Side-chain swaps in a nanobody against a Rhodococcus acyltransferase

The target was an acyltransferase from Rhodococcus, or possibly one domain of it. The site lay near the end of the chain, on strands and their neighboring loops. All structures and binding effects here were computed estimates, and none was tested experimentally.

Target sequence: MPDSRRRSPKDFAVDTRIELANVLLRVPSAWFRNKLARSLLRWDIGTDVVVGRHTRVLDLGGLKTGSVVNIGHHAHLDARGGIEIGDKVDMAPYVSIFTVGHDPDSPTFAGTSKKTVIGNRVWLATGSSVAPGSVLEDGVVLGAKSVAHGRLEANGVYAGNPAKLLRYRADGAQEGLKPYRRFWI

Starting nanobody: QVQLQESGGGLVQPGGSLRLSCAASGLISGDNAMSWYRQAPGKERELVATTNSSGDYTQYADSVKGRFTISRDNAKNTVSLQMNSLKPEDTAVYYCNLLVLRGDSLDDYWGQGTQVTVSS

Backbone model:
């Protein structure tokens, strides 16, 4: 771009806000991180939502959750294409949720956004990942270090990359999930 | 340690049938899936059929739907693949796979493979 001498003021403001949010998400106060998410990040989150320490975000807004949601520490939340999370969801540490991918054959290599949906009573185990556009129906378990792609059927326990169905959960599993009540994590 | 042993491969005419079997030796402790994969010469290994821990859920590659049937006998720790209406493009080495989830441990076991050749 021979005539482009500088980035726009709007780009600078957005980038600065995202950077500030990511720095502040390292603060060891769970209350503060929750307030940050509702304000600076403009997330639409329900009651009793815990945002884990060192959660990394790539966008302002784009995340909607129900209530009683535990986002484990070191989560990676790519909400550029929209992330919806239901009620009574547990995300263990190091979980990644993606919403943008690329067609490797695209001449422009432009990104494509796909909303990623996590249902109610879902459990995402340590280090698992959710690919762009995935739909995890209510009650799904995604096993440790596993990768969800596409639609995962309700109450299924899935593992692997790509995740395969191993069995179904008992009815009523995780209905009694309680808010995670820690100060520093 | 789980070991997998395939059997039932061979040479068959187009339109014929074969039944592959895979026996798992050792303790299977945890949620799991048993699957059949195949690999033709010069091609990547592809999933053919998979079934869950109980055997009541199955999924098939589009190229084999209606012709192949996966089934599982948990009392004998075996998985079988009934292959009907075989075509030359089904020629491949067929591999048995067991994926086991134990808490935070995810283990992937493979058999040595059995050759299926469909040729007139």

Numbering runs sequentially along each chain, not by an antibody scheme. In the starting model, the binder's Asp31 formed a salt bridge with target Arg167, while its Tyr37 and Asn97 hydrogen-bonded to target Lys164. Each variant was made from the best design so far, called the parent sequence, and compared with it.

The first variant combined Ser53 to Pro in CDR2 with Leu99 to Tyr in CDR3, and predicted binding was impaired. Ser53 had hydrogen-bonded to the backbone of target Leu166, partly through its own backbone, and Leu99 had rested against target Ala159. The variant could not be placed reliably. Proline lacks a backbone NH and may have upset the pairing, but this variant could not separate the swaps.

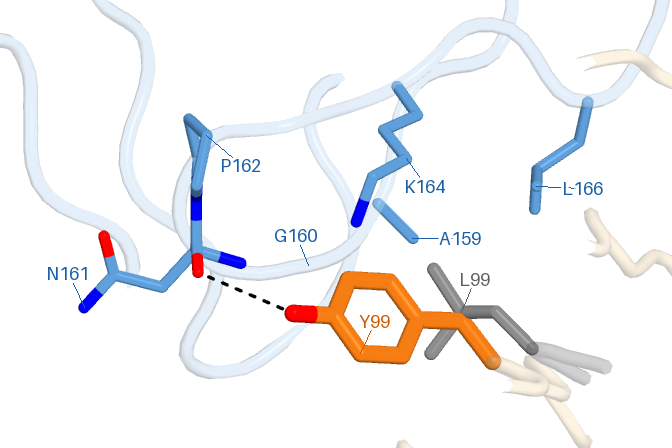
Leu99 to Tyr near target Ala159, Gly160 and Lys164, with the old side chain gray, the new one orange and target residues blue. Only one of the repeated predictions is pictured each time, with dashes for its possible hydrogen bonds; the discussion ignores those that don't recur across predictions.

Carrying Leu101 to Phe in CDR3, the binder formed a weaker predicted interaction than the parent sequence. Leucine had nestled against target Gly143, Ala159 and Leu166, whereas phenylalanine gave no dependable binding mode. A rigid ring may have fitted this nonpolar patch poorly.

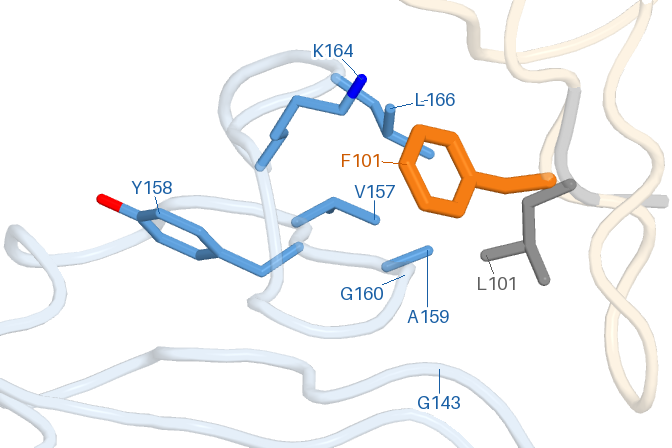
Leu101 to Phe, overlaid on the earlier design's pose, with target Gly143, Ala159 and Leu166.

With Leu99 to Tyr alone, the binder appeared in the model to bind about as tightly. Tyrosine kept the contact with target Ala159, reached Gly160 and Lys164, and hydrogen-bonded to the Asn161 backbone, though binder Leu101 lost touch with target Gly143. The added contacts brought no net benefit and the swap was not kept. Its neutrality pointed to Pro53 as the likelier problem earlier.

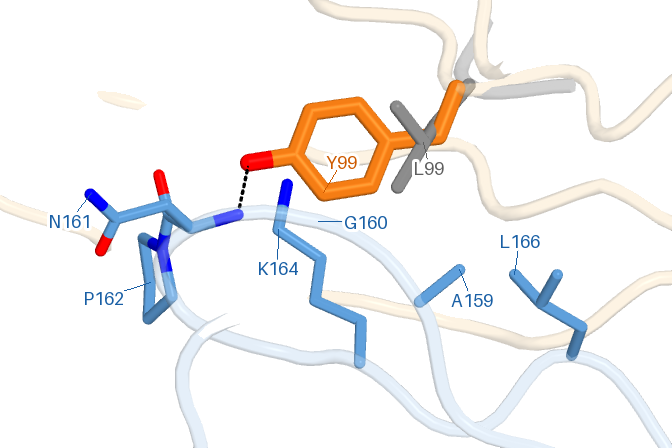
Leu99 to Tyr with target Ala159, Gly160, Asn161 and Lys164.

Asn52 to Arg plus Ser53 to Asp, both in CDR2, left the predicted hold on the target looser. Asn52 had lain against target Leu166, beside the hydrogen bonds of Ser53, and the new pair had no trustworthy placement. Two charges next to a leucine and a paired backbone may have been costly to bury, though neither swap could be singled out.

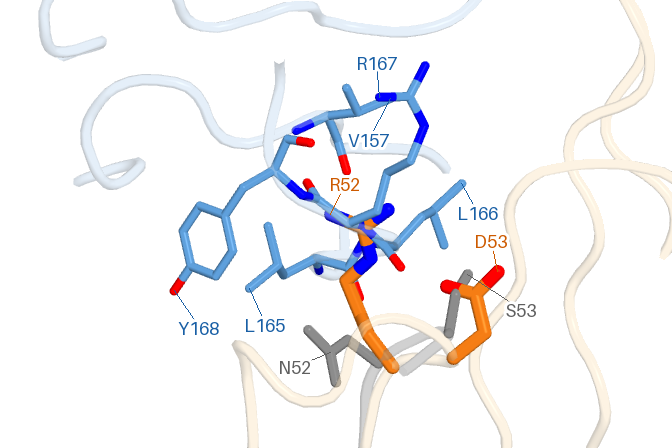
Asn52 to Arg and Ser53 to Asp, overlaid on the earlier design's pose, with target Leu165, Leu166 and Arg167.

Predicted binding under Leu101 to Glu was impaired, and the model settled on no clear arrangement. A carboxylate was probably a poor replacement for leucine among target Gly143, Ala159 and Leu166, whose side chains could not offset its charge.

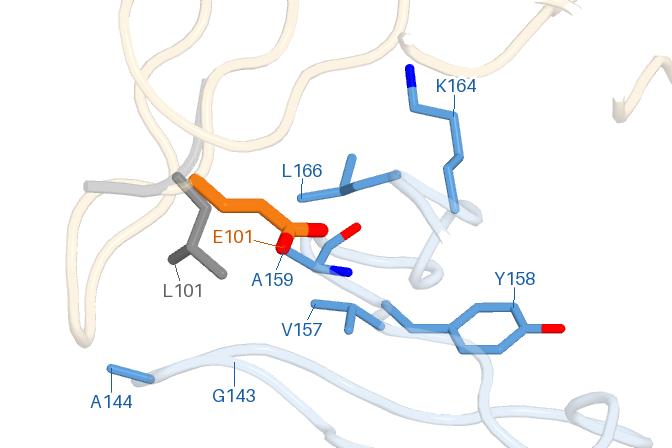
Leu101 to Glu, overlaid on the earlier design's pose, with target Gly143, Ala159 and Leu166.

Carrying Leu101 to Ser, the binder also had a weaker computed interaction and an uncertain position. Serine was likely too small and polar to cover the same patch. With aromatic, charged and small replacements all faring worse, the spot seemed to favor leucine's shape as well as its greasiness, and Leu101 stayed.

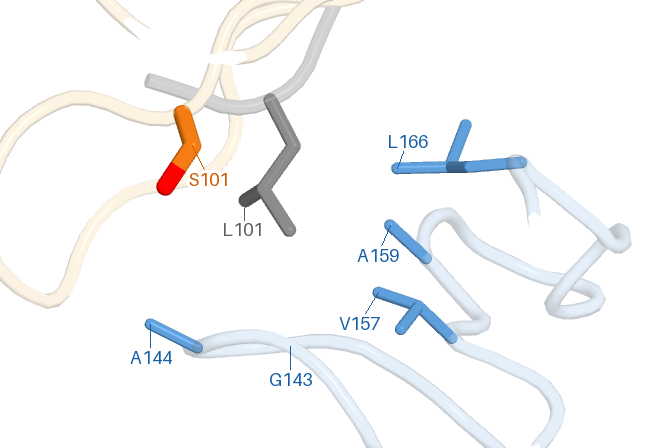
Leu101 to Ser with target Gly143, Ala159 and Leu166.

With Tyr57 to His in CDR2, the binder was predicted to bind more tightly, and this variant became the parent sequence. Both rings leaned on target Leu165, so the contacts did not explain the gain.

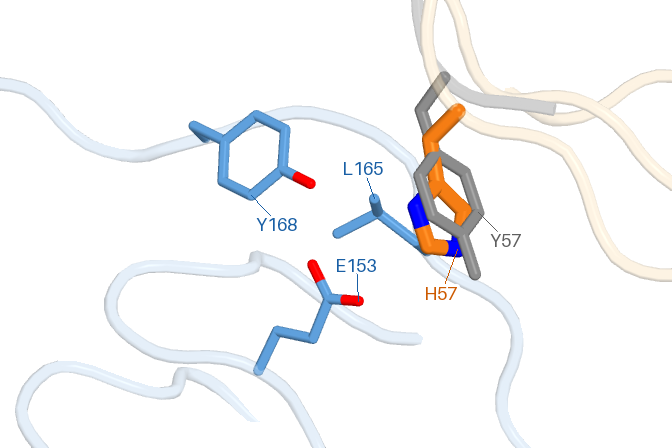
Tyr57 to His with target Glu153, Leu165 and Tyr168.

Ala33 to Val in CDR1 together with Asn52 to Asp left the modeled hold far looser. Ala33 had only grazed target Lys164, Leu165 and Leu166, and Asn52 had touched Leu166. No convincing complex emerged. A branched valine could have crowded the strand, or the new charge could have been unwelcome.

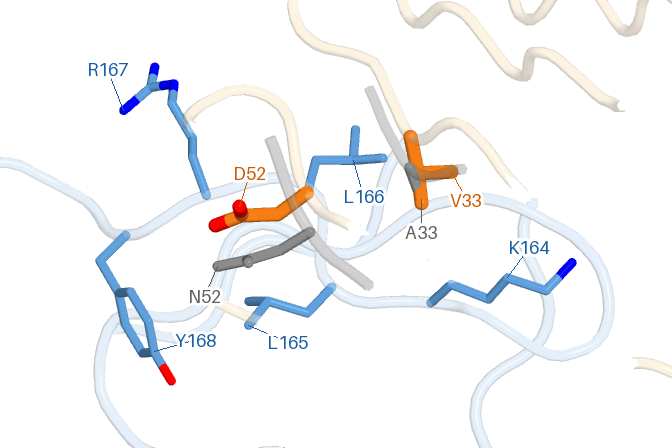
Ala33 to Val and Asn52 to Asp with target Lys164, Leu165 and Leu166.

Predicted binding under Leu106 to Tyr in CDR3 was improved, and the swap was carried forward. Leucine had merely brushed target Ala144, Ser146, Ala159 and Gly160, while tyrosine lay properly against Ser146, Ala159 and Gly160. A broad ring plausibly suited these small residues, which leave the backbone accessible. Elsewhere, binder Asp104 reached target Trp123 and Ala125, and binder Leu99 reached Leu166, although Leu101 slipped off Ala159.

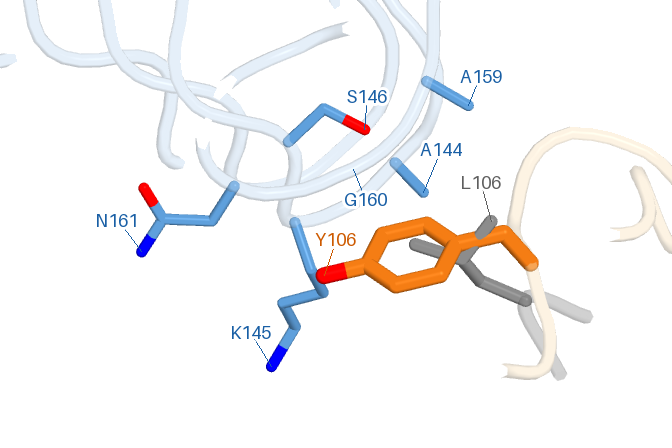
Leu106 to Tyr with target Ser146, Ala159 and Gly160.

Carrying Asn52 to Asp alone, the binder formed a predicted interaction that roughly matched that of the parent sequence, which was retained. The similarly shaped side chains both contacted target Leu165 and Leu166, and binder His57 picked up target Tyr168. This cast suspicion on Val33 in the earlier pair, although the parent sequence had changed in between.

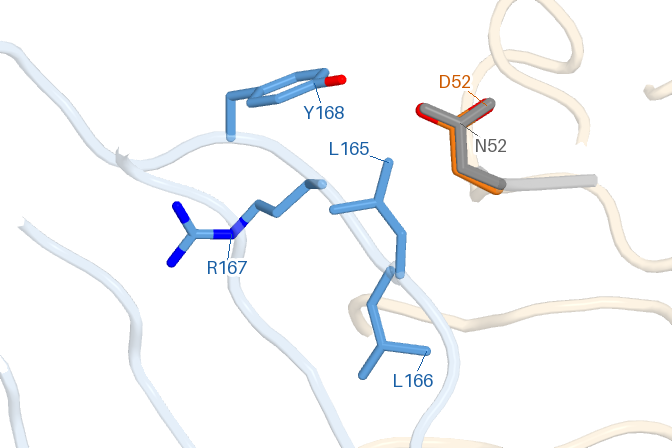
Asn52 to Asp with target Leu165 and Leu166.

With Thr50 to Ile in CDR2 and Leu99 to Gln, the binder was predicted to bind far less tightly. Both original residues had pressed against target Lys164, with Leu99 also touching Ala159 and Leu166, and the variant's placement was unreliable. Isoleucine added bulk and removed a hydroxyl near the lysine, while glutamine gave up nonpolar surface. Either or both could have been responsible.

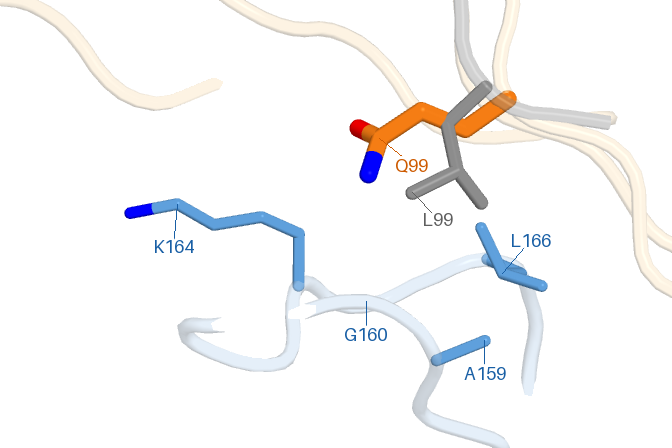
Leu99 to Gln with target Ala159, Lys164 and Leu166.

Ser35 to Phe in CDR1 left the computed hold far looser. Serine had hydrogen-bonded to target Lys164, and phenylalanine yielded no credible docked structure. The ring could not make that bond, and it probably intruded on the space the lysine occupied.

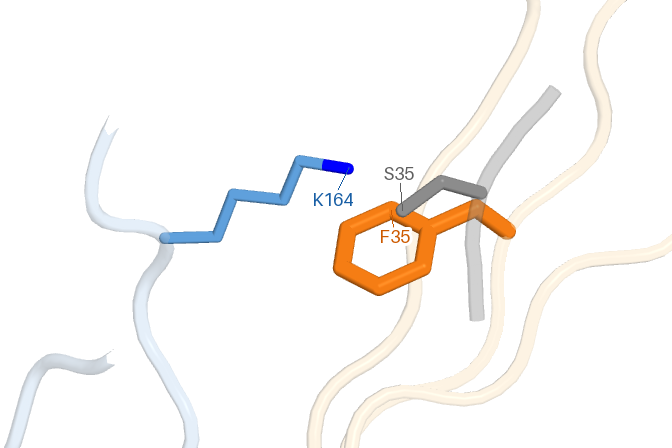
Ser35 to Phe with target Lys164.

Under Leu99 to Thr and Ser105 to Lys, both in CDR3, predicted binding was improved, giving a new parent sequence. Threonine kept the contact with target Ala159 and traded leucine's nonpolar contacts with Lys164 and Leu166 for a hydrogen bond to Lys164. Binder Leu101 regained Ala159. Position 105 only skimmed target Ala144 before and after, so threonine was the more plausible contributor, though it was not tested alone. Binder Ser35 lost its bond to Lys164 here, suggesting that bulk had been the larger problem with Phe35.

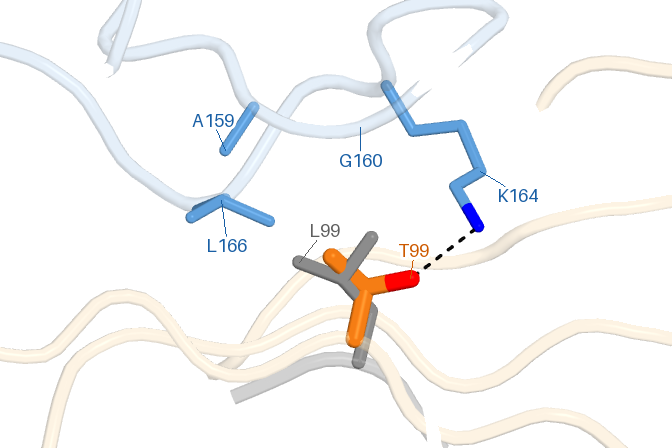
Leu99 to Thr with target Ala159, Lys164 and Leu166.

Carrying the reversion His57 to Tyr, the binder had a weaker predicted interaction than the parent sequence. In this background, histidine hydrogen-bonded to target Glu153 while resting on Leu165. Tyrosine touched both but made no such bond, and binder Asn52 lost contact with Leu165. Histidine had now been favored in two backgrounds, perhaps because its compact ring placed a donor within better reach of the glutamate, and it stayed.

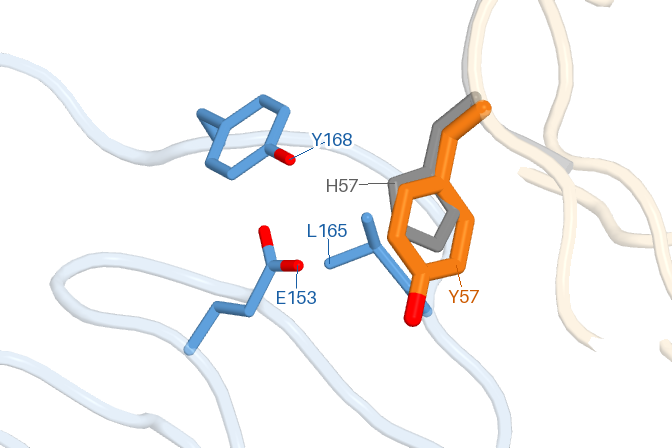
His57 to Tyr with target Glu153 and Leu165.

With Ser53 to Met and Lys105 to Gly, the binder appeared in the model to bind more tightly, and both swaps were kept. Methionine preserved the backbone pairing with target Leu166, gave up serine's additional hydrogen bond, and lay along Arg167, whose long aliphatic stem can suit a flexible nonpolar partner. Glycine made only glancing contact with target Ala144 and Lys145, but may have let CDR3 shift. Binder Thr99 settled closer against target Lys164, while Asp104 lost its Trp123 contact and a backbone hydrogen bond to Ala144, and Tyr106 left Ala159. The gain could not be assigned to either swap.

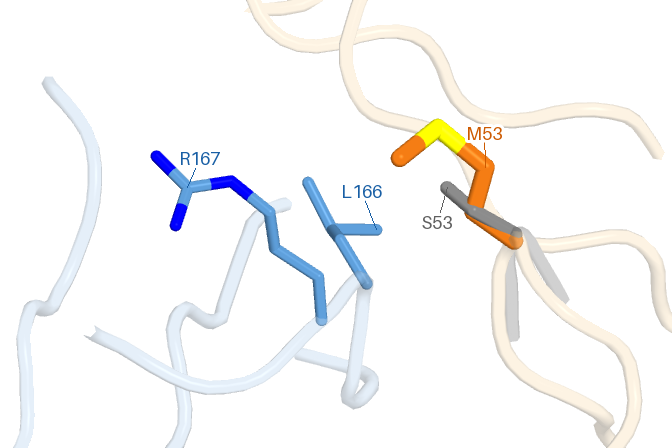
Ser53 to Met with target Leu166 and Arg167.

That variant was the best overall, with a confidently modeled interface and far better predicted binding than the start. Its net changes were Ser53 to Met, Tyr57 to His, Leu99 to Thr, Ser105 to Gly and Leu106 to Tyr.

Final nanobody: QVQLQESGGGLVQPGGSLRLSCAASGLISGDNAMSWYRQAPGKERELVATTNMSGDHTQYADSVKGRFTISRDNAKNTVSLQMNSLKPEDTAVYYCNLTVLRGDGYDDYWGQGTQVTVSS

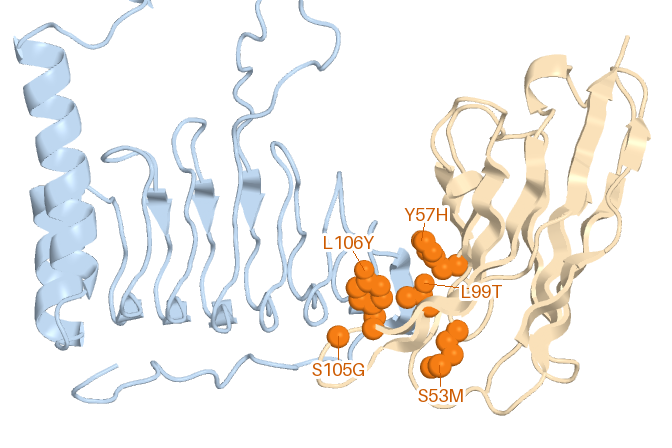
The whole final complex, with the target pale blue, the binder pale orange and side chains that differ from the start as orange spheres.

Taken together, the predictions favored a binder built around the target strand from Lys164 to Arg167. Lys164 took hydrogen bonds from neutral polar side chains at binder Tyr37, Asn97 and Thr99, with Leu47 and Thr50 alongside it. Target Leu166 called for an intact backbone pairing at binder position 53, and Arg167 was met by the charge of Asp31 and the flexible chain of Met53. Around that core, the models preferred leucine at binder position 101 against target Ala159 and Leu166, histidine at 57 by Glu153 and Leu165, and tyrosine at 106 over Lys145, Ser146 and Gly160.

The predictions argued against a large ring at binder position 35 and against aromatic, acidic or small polar replacements for Leu101. Proline at 53 and valine at 33 were suspect on less direct evidence, and Arg52 with Asp53 and Ile50 with Gln99 were disfavored as pairs. Extra contacts alone, as with Tyr99, did not guarantee better predicted binding.